# Shaping a nanobody against a death-on-curing toxin

Our target was a death-on-curing family toxin from a type II toxin-antitoxin system of a Candidatus Aenigmatarchaeota archaeon. The site spanned several helices and their neighbouring loops.

Target sequence: MKIEYPSVDDIINANKKAVELLRATKAEKHEILAPKYKIEEIIEKAKGCEGSIKKKAAFLLVEINRKHLFASANKRTSFLVSADFLLANEGKIPLKRKEDVKFLIEIREGKRDLEEVIRWLDG

Starting nanobody: QVQLQESGGGLVQSGGSLRLSCAASRNGYRLVYMGWYRQAPGNQRELVASIFFNGETAYVDSVKGRFTISRDIAENTVYLQMNSLNPEDTAVYYCKGVEMRFGDTKEYWGKGTQVTVSS

Backbone model:
């Protein structure tokens, strides 16, 4: 089974959509801060990462958020890319309950480590 | 394709409350974003509140503290609880859903539900 990965342009477009369609504030702007090869490195590391589709999705989520690739909406971009990855490769997003909303907020606030994110996505 | 169906609109007195619902059809689990927009006569459609699949929410400043967006994932339904309504909230309220694939989007809109706030 061949795994479908995002392209550099997919990640850039995810940030554009996060800012333009899903914005949290009017002050947010779509601006790329990192050179494109940094985005490409994240994709190549996800390809080289051994493990489940969910482990790869968690890797993309954490790396895009951590690398500060964009001026705004890095968290939303990381979630969009990971969501698209899960939908493309597993056909669904495991969104279940209101309690999951609290967990997602805690990921944003830095209260959850990568292993917790992987287990949560594994579901 | 996803269909969105709004309900819960109507006439209410100033200071009152309404709860809007937006039910997504069978493929609604593919939506990464759902939001409420409103349009008063002569104005542009504006974002009111939105909820992302990870639970993150956003609100326009004029409704913060008065409106609450929430989601029932099992029923593919999003709600907008509107409290402390005033006549400026009068508008047709539309539900929006966004399905996103790498670098591409599909947007879905409901037909709208009228909210009228009398003084």

Every structure and outcome here was computed, so treat each as a plausible prediction that no experiment has checked. Numbering is sequential along each chain, with no antibody scheme. Each mutant was built on and compared with the best design so far, the incumbent.

## The binding loops

We began with a nanobody that could not be placed reliably on the toxin. Changing Gly55 to Arg and Glu56 to Gly in its second binding loop, CDR2, gave a mutant that ranked lower. With neither design settled on the target, there were no contacts to explain why.

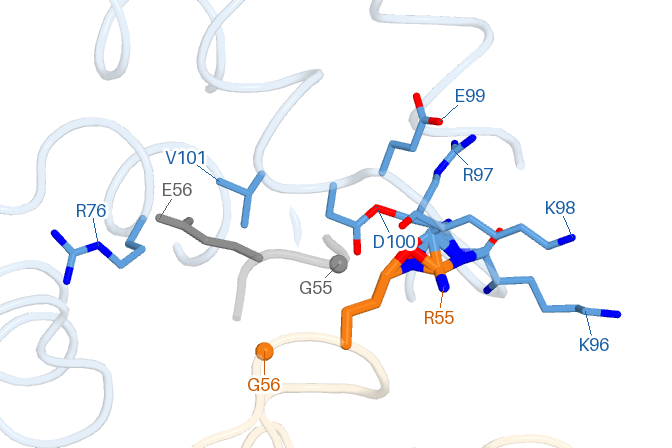
Gly55 to Arg and Glu56 to Gly near target Arg76 and Lys98, with old side chains gray, new ones orange and target residues blue. Each close-up shows one of several predicted models, with close polar atoms joined by dashes; the description keeps to bonds found in a majority of the models.

Next came Tyr33 to Ile in CDR1, with Arg101 to Asn, Gly103 to Tyr and Glu107 to Trp in CDR3, for a predicted loss. The placement remained uncertain, and so did the cause.

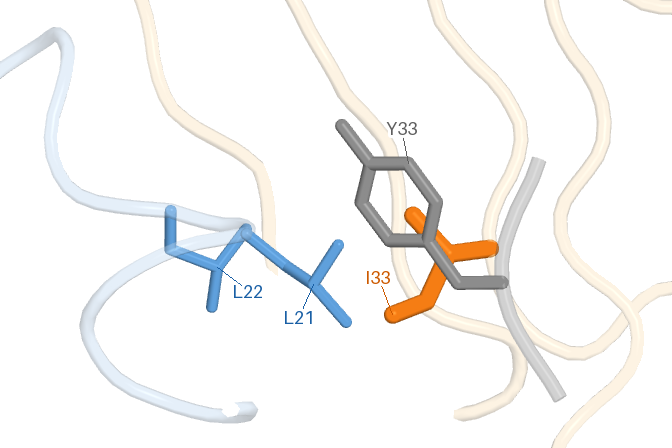
Tyr33 to Ile beside target Leu21 and Leu22.

## CDR2 and its surroundings

Ala58 to Asp, alone in CDR2, was expected to enhance affinity, and this mutant became the incumbent. We now had a credible pose, in which Asp58 hydrogen-bonded to target Thr25 and rested against both that residue and Lys26. A carboxylate accepts hydrogen bonds that alanine's methyl cannot, which may have helped anchor the loop.

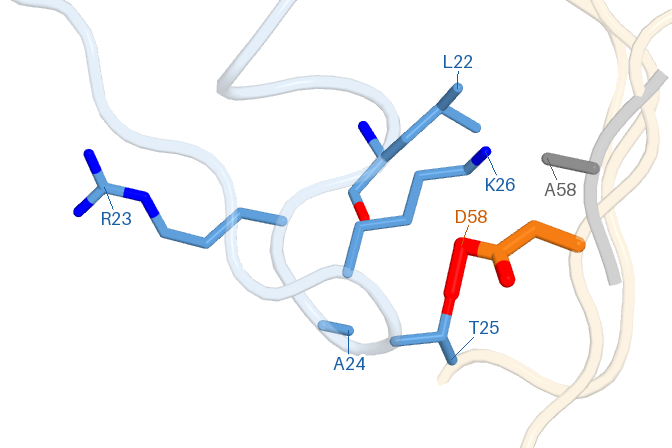
Ala58 to Asp beside the target loop from Leu22 to Lys26.

With Phe53 to Pro and Asn54 to Asp, the modelled interaction got stronger, and both were kept. Pro53 retained phenylalanine's contact with target Phe79 and added a main-chain hydrogen bond with target Lys96. Where Asn54 had only grazed the toxin, Asp54 lay against its Phe79 and Leu104. Proline may have steadied CDR2, but the whole pose shifted, and neither substitution was tested alone.

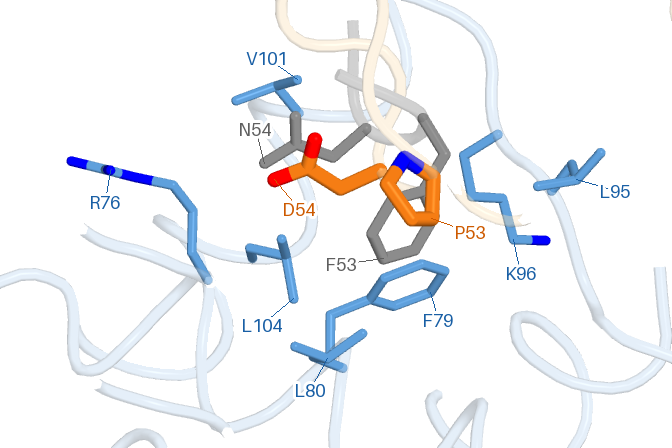
Phe53 to Pro and Asn54 to Asp near target Phe79, Lys96 and Leu104.

Ser50 to Tyr, Gly55 to Asp and Asp58 to Glu in CDR2, plus Thr105 to Ile in CDR3, brought a large predicted loss. Ser50 and Asp58 had hydrogen-bonded to the target backbone between Leu22 and Thr25, while Thr105 had touched target Lys17. The mutant had no dependable pose, perhaps because longer side chains crowded that close fit.

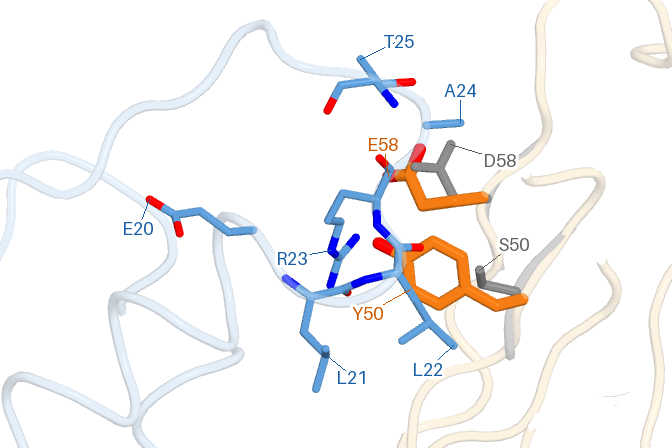
Asp58 to Glu and Ser50 to Tyr, overlaid on the earlier pose near target Leu22, Ala24 and Thr25.

Pairing Tyr29 to Leu in CDR1 with Asp58 to Lys was expected to reduce affinity. Position 29 only skimmed target Ile93 either way. Lys58 leaned on target Leu22 but lacked aspartate's hydrogen bonds to Ala24 and Thr25, suggesting that this target loop preferred a short acceptor.

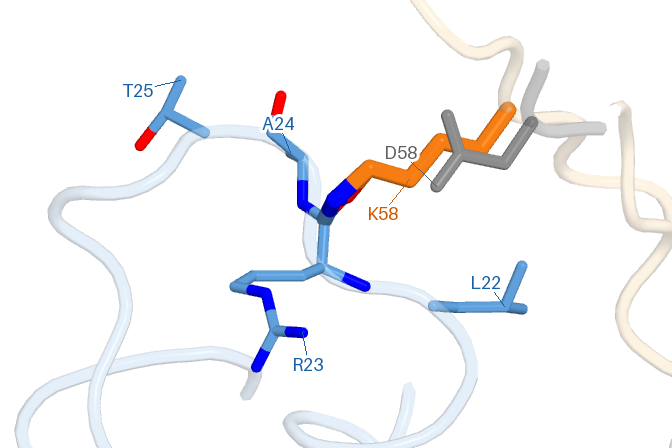
Asp58 to Lys alongside target Leu22 through Thr25.

## Across CDR1, CDR2 and CDR3

A mutant combining Gly35 to Asn in CDR1, Phe52 to Ile and Gly55 to Asn in CDR2, and Phe102 to Gly in CDR3 ranked far lower. It could no longer be placed with confidence. The original glycines had made little contact, but Phe52 had covered target Leu22 and Arg23, and Phe102 a patch including target Pro6, Phe85 and Ala88. Removing both rings plausibly cost much of that packing.

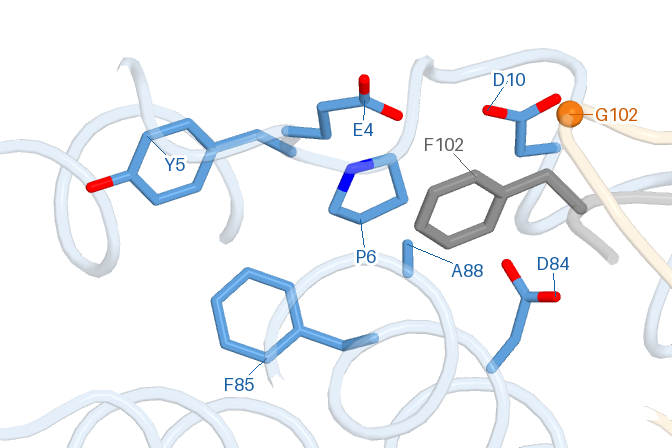
Phe102 to Gly near target Pro6, Asp84, Phe85 and Ala88.

The modelled interaction got weaker with Tyr29 to Ser and three reversions: Pro53 to Phe, Asp54 to Asn and Asp58 to Ala. Contacts at 29 and 54 changed little. Phe53 reached more of the target, including Ala83 and Ile93, yet the hydrogen bonds from positions 53 and 58 disappeared. The extra packing apparently did not compensate.

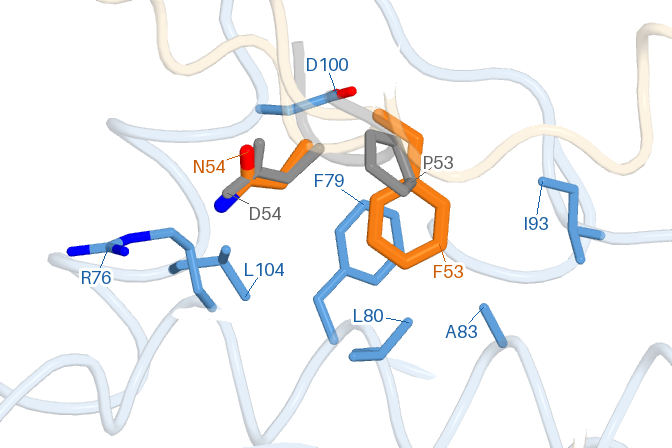
Pro53 to Phe and Asp54 to Asn among target Phe79, Leu80, Ile93 and Leu104.

Arg101 to Gly, by itself in CDR3, was a predicted loss. Both residues merely brushed target Asp84, so local contacts did not explain it. Elsewhere, binder Tyr33 left target Leu80 and framework Leu47 left target Leu22 and Arg23, although binder Phe52 gained contacts.

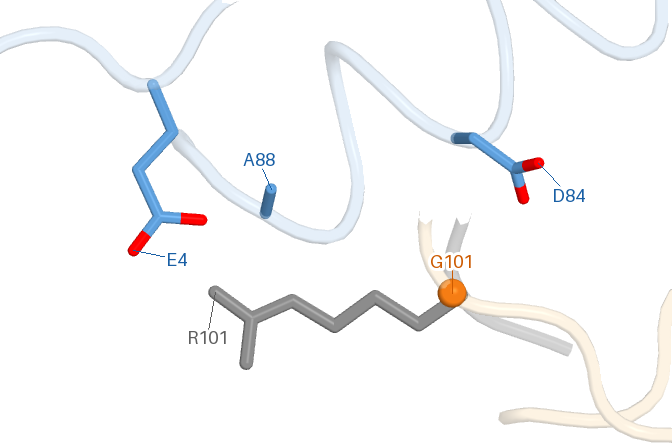
Arg101 to Gly near target Glu4, Asp84 and Ala88.

Gly103 to Leu left predicted affinity about unchanged, and the incumbent stayed. A backbone hydrogen bond to target Asn13 gave way to packing against the same residue, while binder Phe102 lost touch with target Phe85 and Ala88. The gains and losses may have cancelled.

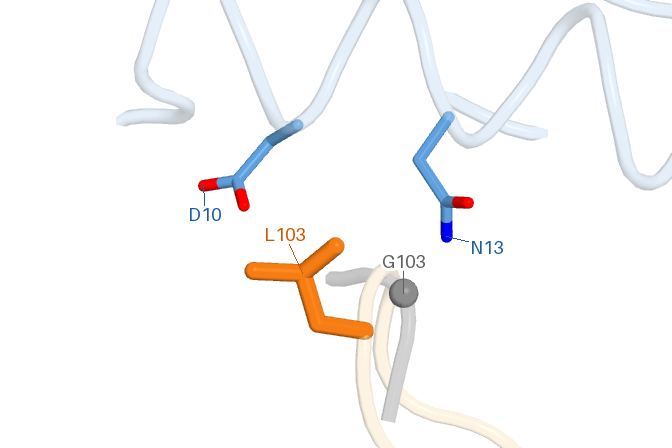
Gly103 to Leu beside target Asp10 and Asn13.

Then came Tyr33 to Trp and Met34 to Val in CDR1, Thr57 to Ile in CDR2, and Met100 to Ser in CDR3. This mutant ranked higher, and all four were carried forward. Tryptophan's larger ring kept tyrosine's contacts with target Leu21 and Leu80 and extended to Lys17 and Leu22. Ile57 settled against target Lys98, which threonine had scarcely reached, while position 34 stayed marginal.

Ser100 exchanged methionine's packing against target Ala14 and Lys17 for a hydrogen bond to Asp84, and binder Asp54 gained a salt bridge with target Lys75. Broader nonpolar cover and new polar pairings could both have helped, but no single substitution could claim the credit.

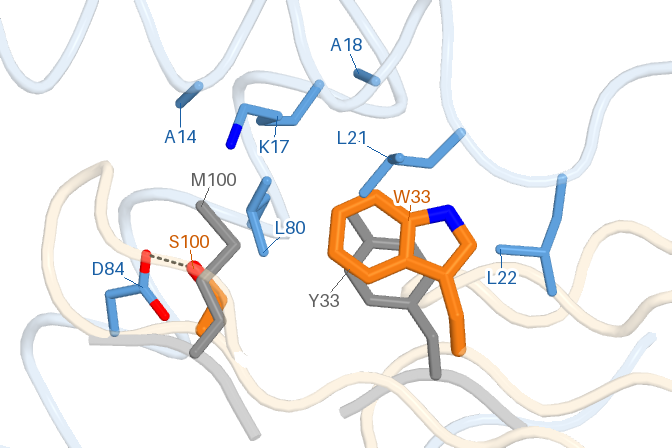
Tyr33 to Trp and Met100 to Ser near target Lys17, Leu21, Leu22, Leu80 and Asp84.

## Along CDR3

Glu99 to Arg was expected to reduce affinity. Neither side chain held a lasting contact with the toxin, so the charge reversal presumably acted indirectly. CDR2 did rearrange: Gly55 lost a backbone hydrogen bond with target Lys98, while Pro53 regained one with target Lys96.

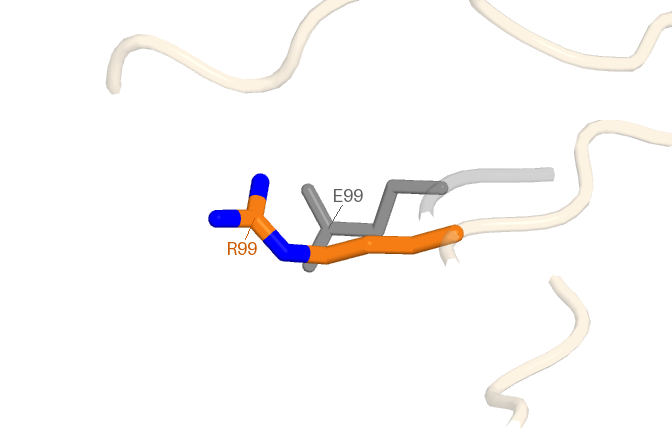
Glu99 to Arg, with no target residue near enough to draw.

Together, Arg101 to Ser, Phe102 to Gln, Gly103 to Pro and Glu107 to Trp made the modelled interaction much weaker. Ser101 gained a hydrogen bond to target Asp84, and position 107 remained peripheral. But Gln102 hardly touched the toxin where phenylalanine had packed broadly, and Pro103, which has no backbone NH, lost glycine's hydrogen bond to target Asn13. Those losses were likely contributors, though neither was isolated.

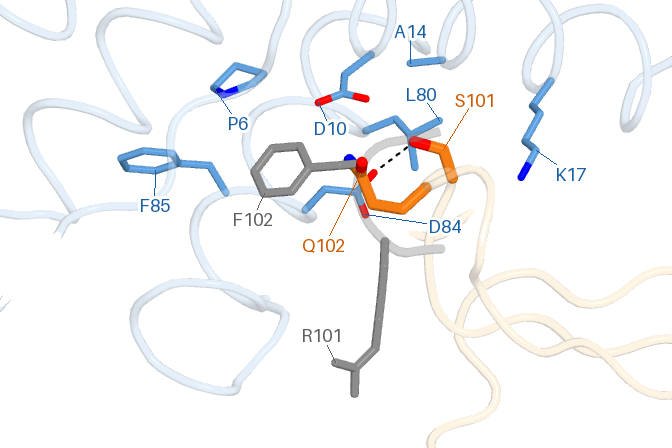
Phe102 to Gln and Arg101 to Ser near target Pro6, Lys17, Asp84 and Phe85.

Lys106 to Thr gave a predicted gain and joined the incumbent. Neither residue engaged the target consistently, so direct contacts offered no explanation.

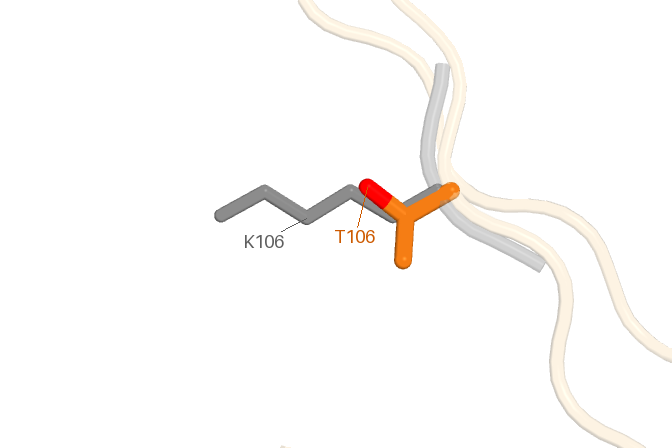
Lys106 to Thr, with no target residue within drawing range.

On this new background, Arg101 to Gly ranked lower. By now arginine formed a salt bridge with target Glu4 and rested on Ala88. Glycine replaced these with backbone hydrogen bonds to target Lys17 and Asp84, while binder Phe102 lost its own bond to Asp84. Because glycine had also been disfavoured before the salt bridge appeared, added loop flexibility might have been the common cause.

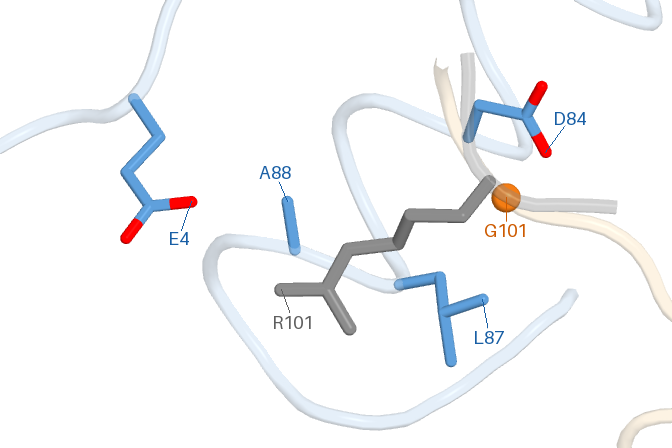
Arg101 to Gly among target Glu4, Asp84, Leu87 and Ala88.

Gly55 to Glu in CDR2, with Lys96 to Arg, Arg101 to Val and Phe102 to Leu in CDR3, was expected to reduce affinity sharply. No reliable pose remained. Binder Gly55 had bonded to the backbone of target Lys98, binder Lys96 had touched target Leu22, and Arg101 and Phe102 had covered the patch around target Glu4 and Ala88. Disturbing any of these could have contributed.

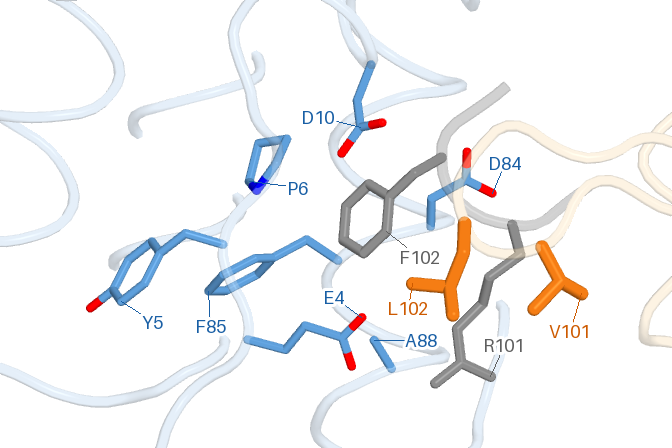
Phe102 to Leu and Arg101 to Val, overlaid on the earlier pose near target Glu4, Pro6, Phe85 and Ala88.

## The whole interface

The best design carried Tyr33 to Trp, Met34 to Val, Phe53 to Pro, Asn54 to Asp, Thr57 to Ile, Asp58 to replace Ala58, Met100 to Ser and Lys106 to Thr. It ranked far higher than the start, with a confidently predicted interface.

Final sequence: QVQLQESGGGLVQSGGSLRLSCAASRNGYRLVWVGWYRQAPGNQRELVASIFPDGEIDYVDSVKGRFTISRDIAENTVYLQMNSLNPEDTAVYYCKGVESRFGDTTEYWGKGTQVTVSS

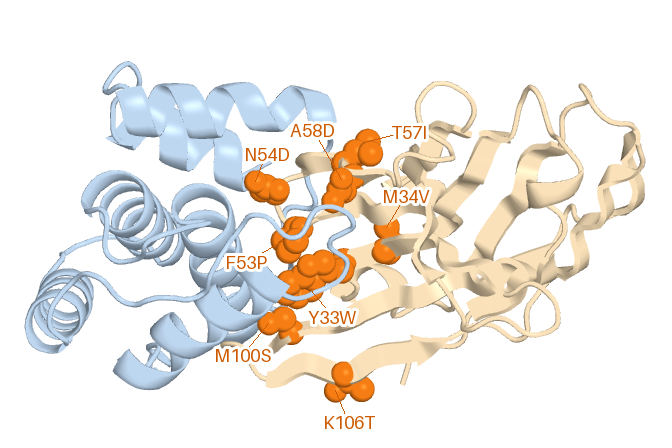
The final complex, with the target pale blue, the binder pale orange and side chains that differ from the start as orange spheres.

So what did this target want? In CDR2, the predictions favoured short polar side chains, Ser50 and Asp58, bonding to the target backbone from Leu22 to Thr25, with Asp58 supported by a single substitution. Acidic Asp54 and Glu56 met a basic target patch of Arg23, Lys75 and Arg76. Nonpolar Trp33, Phe52 and Pro53 covered the surface around target Leu21, Leu22, Phe79 and Leu80.

In CDR3, they favoured an aromatic ring at 102 against target Pro6 and Phe85, a small hydrogen-bonding residue at 100 facing target Asp84, arginine at 101 and, for unclear reasons, threonine at 106.

They argued against glycine at 101 and arginine at 99. Less directly, since the evidence came from combined substitutions, they also argued against lengthening the side chain at 58, replacing Gly55 or giving up the ring of Phe102.